Refining a nanobody against an archaeal VapC toxin

The target was an archaeal toxin of the VapC family, part of a type II toxin-antitoxin system.

Target sequence: MTMLFDASAIINLCSRGEVEKLEGYTSTLAIYEIGNAIWKQAYQRRKISIEEGIIALDVLYEILENLKKLEVGDPREVLKIAVDEGLTFYDASYLHLAVKNNLTFVTDDDKLYRTAEKYIRVLKSKEL

The site was mostly helical. It combined nonpolar side chains, including I11, I55, V59 and L60, with polar and charged ones such as Q41, R45, K47, E52 and D58. The binder was a 122-residue nanobody, numbered here sequentially rather than by an antibody scheme.

Starting nanobody: EVQLQASGGGLVQAGGSLRLSCAASGSLIYKNVMAWYRQSPGKERELVAKSTRRGTDYADSVKGRFTISNDAAKNTVDLQMNSLKPEDTAVYYCNARYILLTYDDAEVVDVWGQGTQVTVSS

All structures and effects on binding were computed, and none was measured. Each step altered the current lead, which at first was the starting nanobody.

The first step was L101H, in CDR3. With the current lead as the baseline, it sharply lowered predicted affinity. The leucine had rested against target I11 and I38 while its backbone hydrogen-bonded to target S15. The histidine variant could not be placed reliably, but a polar ring was probably a poor substitute beside two isoleucines.

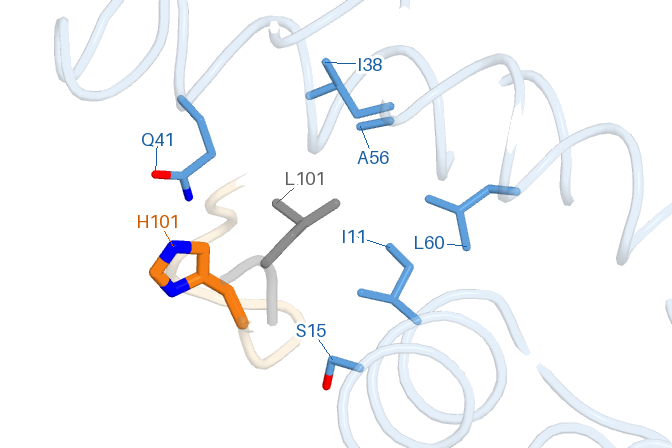
L101H near target I11, S15 and I38, with the old side chain in gray, the new one in orange and target residues in blue. These views use one predicted model apiece and draw its polar contacts as dashes; some don't hold up in repeat predictions, and the text doesn't count them.

The next step combined Y30N in CDR1 with D104N in CDR3. What the pair produced was much weaker predicted binding. Y30 had covered target A56, V59 and L60, and the backbone of D104 had hydrogen-bonded to target Q41 and R45. No dependable structure emerged. Removing a large ring from a nonpolar patch was a plausible cost, although the loss of the aspartate's charge could also have mattered.

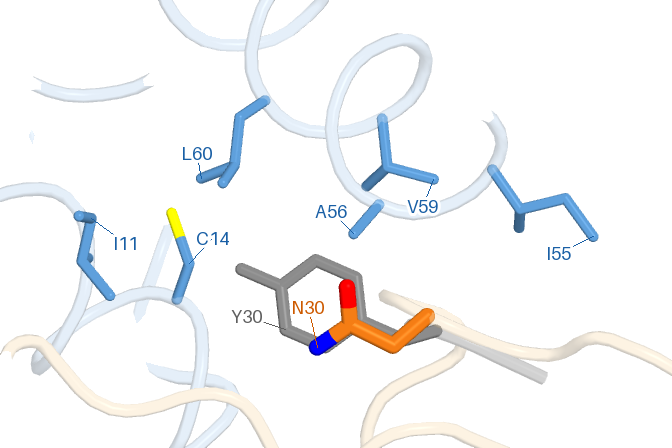
Y30N beside target A56, V59 and L60.

Under L101S, the modelled interface became far weaker, and the nanobody's position was uncertain. Serine is small and polar, with little surface to offer target I11 and I38. Together with the histidine result, this suggested that the position needed nonpolar bulk.

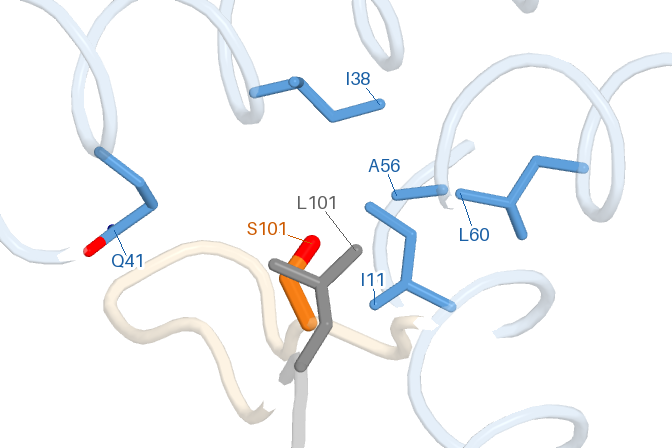
L101S with target I11 and I38.

Two CDR3 changes followed, D105Q and V108W. What this variant did to predicted binding was reduce it greatly. D105 had formed a salt bridge with target K47, while V108 had only grazed target K47, I48 and E52. Glutamine cannot supply the charge, and tryptophan may have crowded the loop, but without a reliable structure or separate variants neither could be blamed.

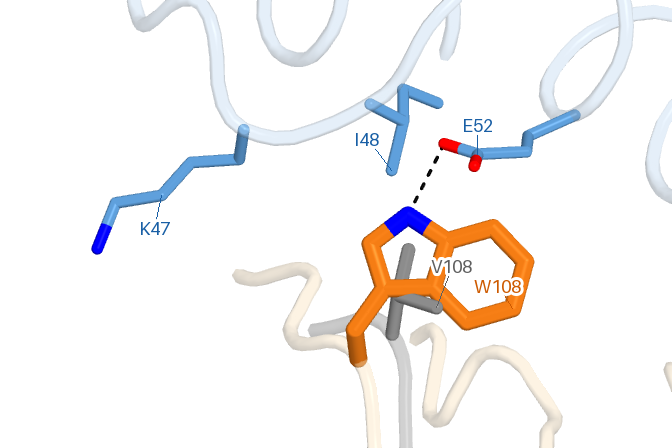
V108W near target K47, I48 and E52.

The next step paired S27I in CDR1 with T102F in CDR3. Against the current lead, it lowered predicted affinity. Both original residues had sat at the fringe of the interface. I27 now lay against target G17 and F102 against target S15, and nanobody Y30 reached target C14, but the backbone hydrogen bond from D104 to target Q41 disappeared. The added packing brought no net benefit, perhaps because nonpolar bulk suited this fairly polar rim poorly.

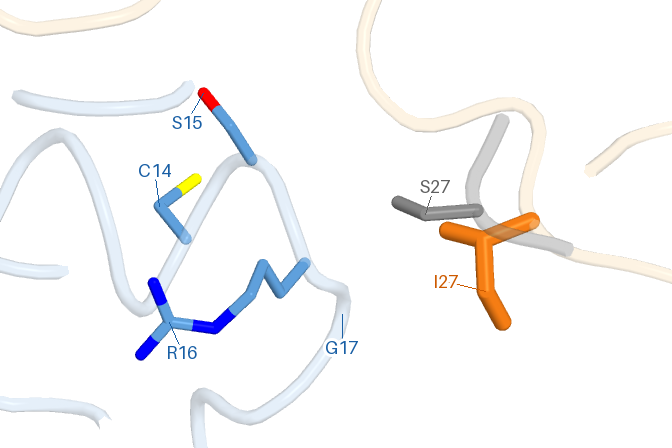
S27I alongside target C14, S15, R16 and G17.

I99Y, in CDR3, produced much weaker predicted binding. The isoleucine had packed against target E52 and I55. Tyrosine kept both contacts and added a hydrogen bond to the backbone of E52, so the contacts did not explain the loss. The larger ring may have been awkward to accommodate.

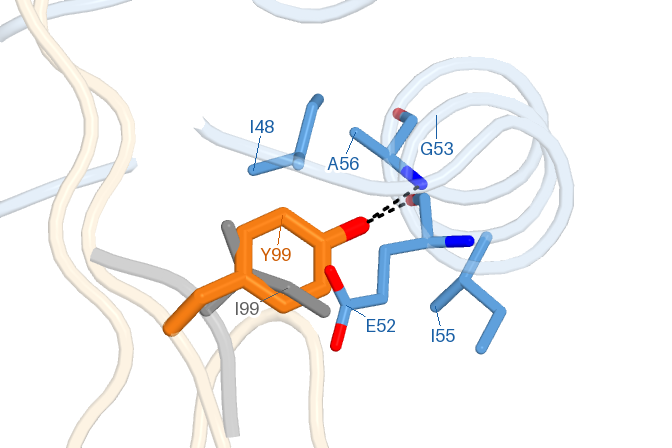
I99Y with target I48, E52 and I55.

Under S27V and A106T together, the computed interface became much weaker. S27 had been peripheral, but A106 in CDR3 had fitted against target Q41 and hydrogen-bonded to it through the backbone. The variant had no trustworthy placement. A branched threonine might have disturbed that close approach, though its effect could not be separated from the valine's.

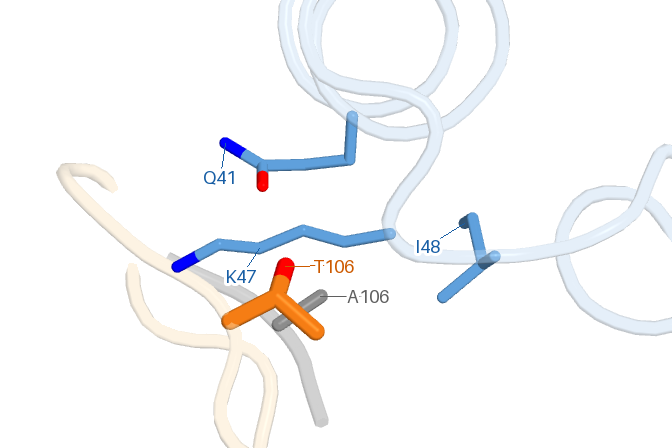
A106T near target Q41, K47 and I48.

T102E did essentially nothing to predicted binding. Like the threonine, the glutamate only brushed target I11, N12 and S15, which probably explained why a charge was tolerated. Elsewhere, nanobody R54 gained a salt bridge to target E51, and D104 lost its backbone hydrogen bond to target Q41. The current lead was retained.

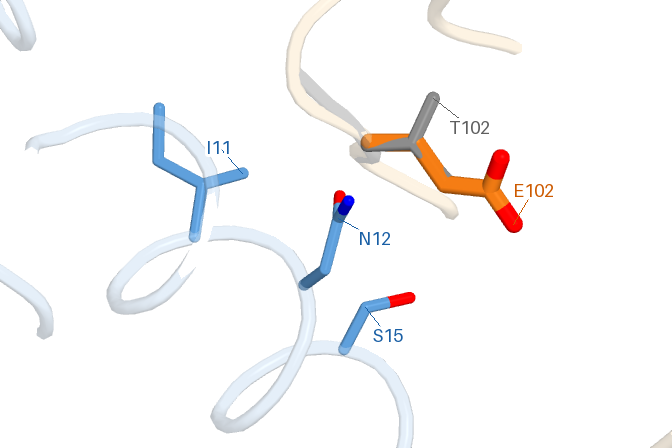
T102E beside target I11, N12 and S15.

Y30V was then combined with R53I in CDR2, and predicted affinity fell below that of the current lead. Valine contacted target I55 and A56 but did not reach V59 or L60 as tyrosine had. I53 lay against target E51 and I55 but could not reproduce the arginine's salt bridge to target D58. Nanobody I99 also lost touch with target I55. New links from N32 to target E52 and from R54 to target E51 apparently failed to compensate.

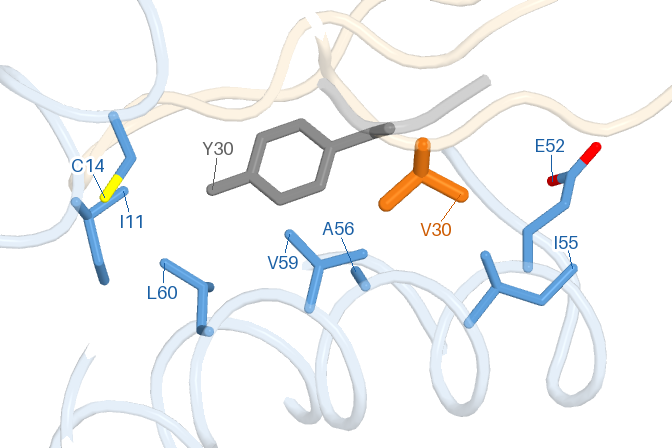
Y30V among target I55, A56, V59 and L60.

What N32I, in CDR1, produced was tighter predicted binding. The asparagine had packed against target I55 alone, whereas isoleucine met both E52 and I55. A nonpolar side chain probably made a better partner for I55 and for the hydrocarbon portion of the glutamate. Although nanobody I29 lost contact with target C14, this variant became the current lead.

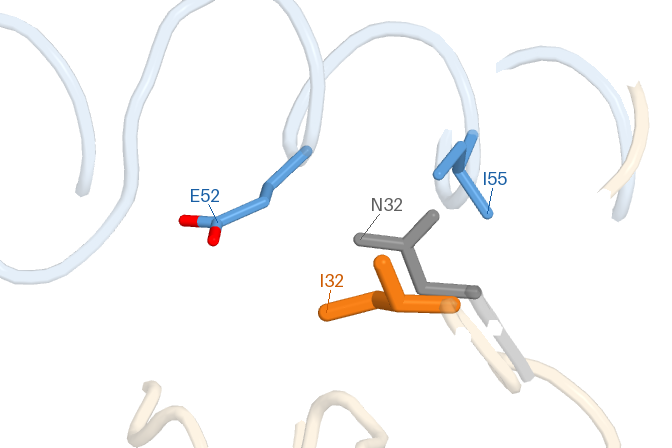
N32I with target E52 and I55.

Under R53M and L101N, the modelled interface became far weaker. Methionine made no consistent contact with the target, forfeiting both the packing against I55 and the salt bridge to D58. N101 preserved the backbone hydrogen bond to target S15 but lost the leucine's contact with target I11. Either change could have been costly, and the second fitted the pattern of the earlier polar replacements at 101.

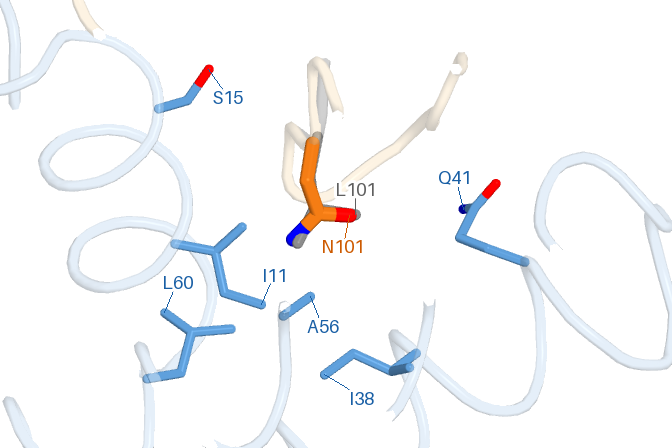
L101N near target I11, S15 and I38.

S27T left predicted binding essentially as it was. Where serine had scarcely reached the target, threonine touched G17 and hydrogen-bonded to the backbone of R16 and G17. Hydrogen bonds at an exposed edge often gain little because they replace bonds to water, which may have been the case here. The change was not kept.

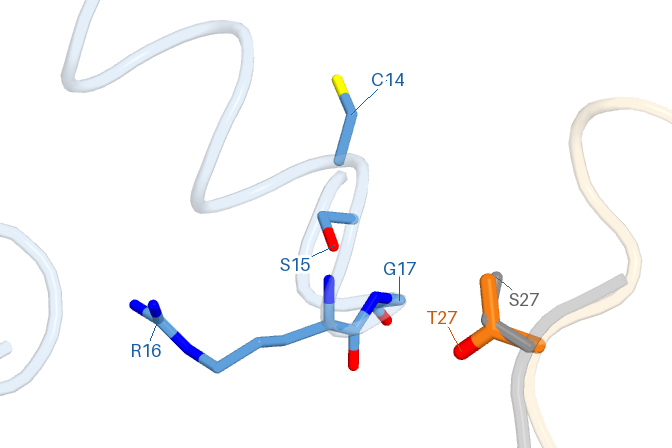
S27T beside target R16 and G17.

The next step introduced Y30F together with the reversion I32N. It kept predicted affinity at about the level of the current lead. Phenylalanine covered target A56, V59 and L60 just as tyrosine had, while N32 retained target I55 and gave up E52. Since isoleucine had earlier outperformed asparagine at 32, the tie suggested that Y30F made up the difference. The current lead stayed, with Y30 and I32.

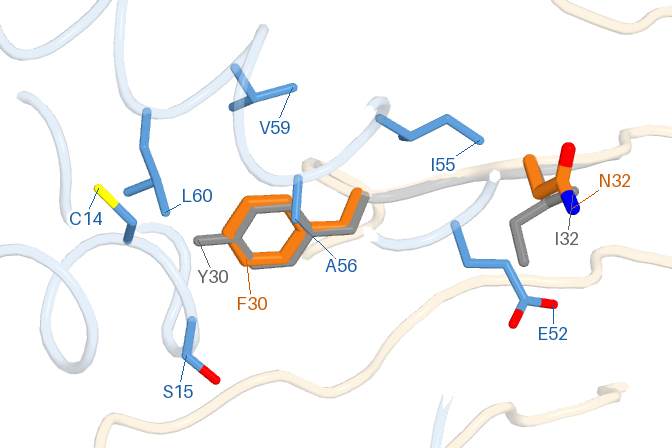
Y30F and I32N with target E52, I55, A56, V59 and L60.

Y30F was then paired with M34L, also in CDR1, and produced tighter predicted binding. F30 held target A56, V59 and L60 and extended to C14 and S15. Without a hydroxyl to bury, the ring may have settled more easily into this largely nonpolar patch. Neither methionine nor leucine at 34 made a consistent target contact, but an indirect effect on the loop could not be excluded. Both changes joined I32 in the current lead.

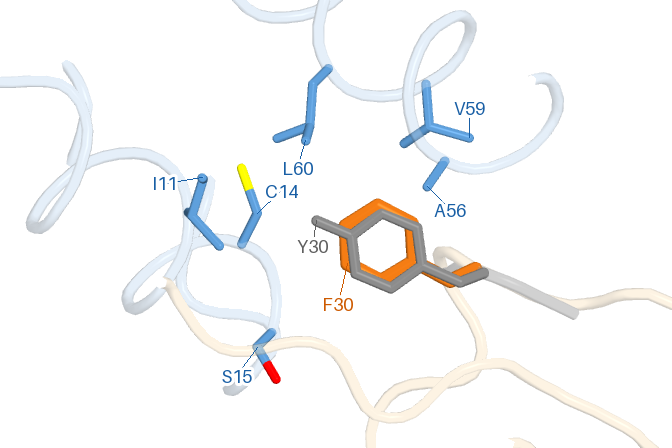
Y30F among target C14, S15, A56, V59 and L60.

Under I99A, the computed interface became weaker. Alanine was too short to maintain the contacts with target E52 and I55, and the salt bridge from nanobody D105 to target K47 was lost as well. With tyrosine also disfavored, position 99 appeared to suit a side chain of intermediate size.

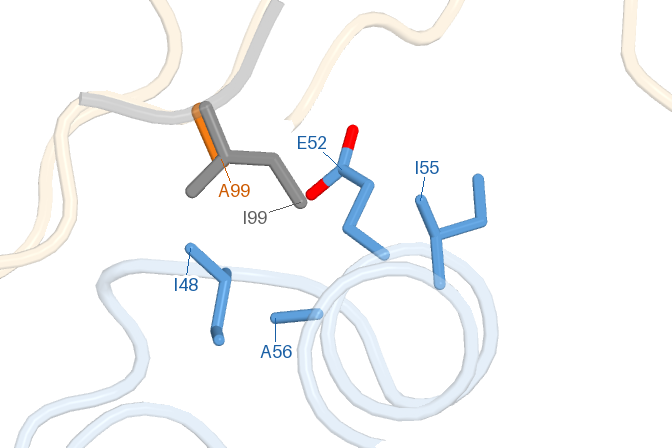
I99A with target E52 and I55.

A106L greatly reduced predicted binding. Leucine still touched target Q41 and added I48, but its backbone hydrogen bond went to target K47 instead of Q41. Nanobody I99 lost target I55, Y103 lost target A37, and D104 lost its hydrogen bond to target Q41. Such scattered losses suggested that the extra bulk had displaced much of CDR3.

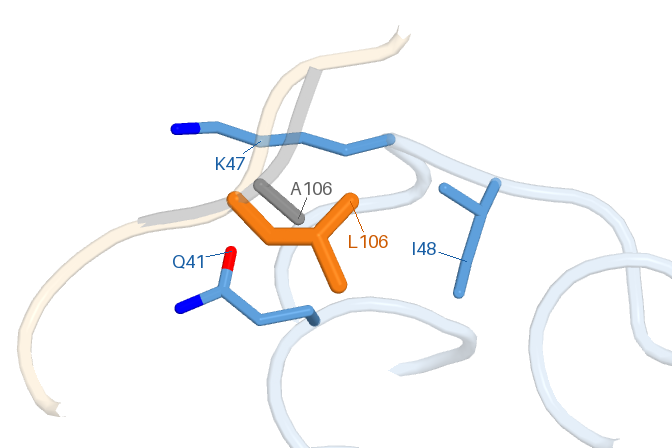
A106L near target Q41, K47 and I48.

L101P and Y103Q, made together in CDR3, put predicted affinity far below that of the current lead. L101 had engaged target I11 and S15, while Y103 had nestled among target A7, S8, I11 and A37 with a backbone hydrogen bond to N12. The variant's placement was unreliable. Proline restricts the backbone and lacks an amide hydrogen, and glutamine offers no broad ring for packing, so either might have undermined the loop.

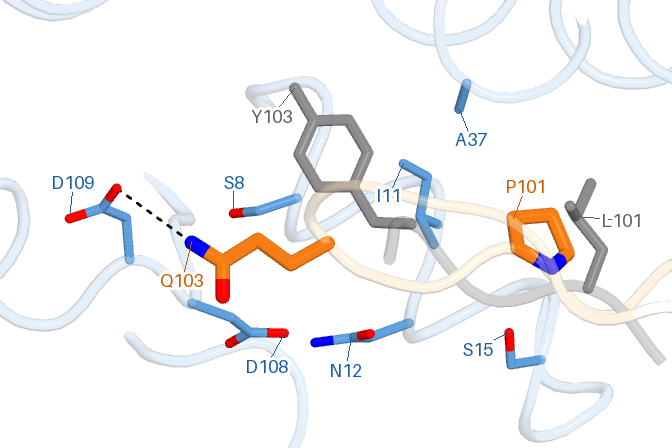
L101P and Y103Q with target S8, I11, N12, S15 and A37.

The best design overall carried Y30F, N32I and M34L. It was predicted to bind far better than the starting nanobody, and its interface was modelled with confidence.

Final nanobody: EVQLQASGGGLVQAGGSLRLSCAASGSLIFKIVLAWYRQSPGKERELVAKSTRRGTDYADSVKGRFTISNDAAKNTVDLQMNSLKPEDTAVYYCNARYILLTYDDAEVVDVWGQGTQVTVSS

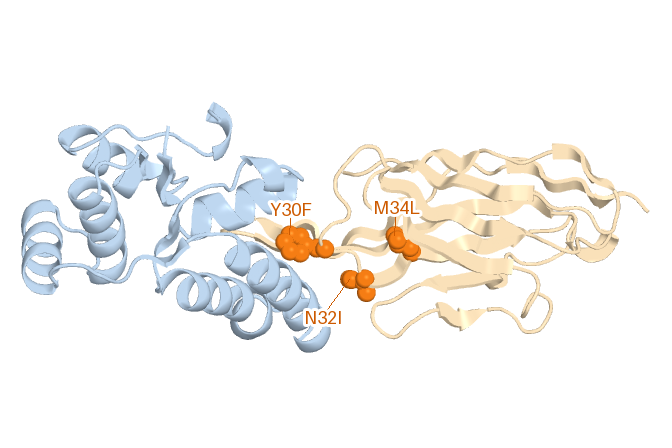
The final complex, with the target in pale blue, the nanobody in pale orange and the side chains that differ from the start as orange spheres.

The predictions favored nonpolar side chains of suitable size on the target's helices. In the nanobody, this meant an aromatic ring at 30, preferably phenylalanine, over target A56, V59 and L60, with I29 also against V59. It meant isoleucines at 32 and 99 against target E52 and I55, and leucine at 101 against target I11. Y103 filled the neighboring surface around target A7 and A37, and a small alanine at 106 let CDR3 approach target Q41. Backbone hydrogen bonds from 101, 103, 104 and 106 secured that loop.

Complementary charges completed the modelled interface, with nanobody R53 facing target D58, R97 facing target E52, and D105 facing target R45 and K47. These appeared worth preserving, although none was tested alone. The predictions argued against polar residues at 101, a much larger or smaller residue at 99, and bulk at 106. At the peripheral positions 27 and 102, polar replacements were tolerated, but added contacts brought no predicted gain.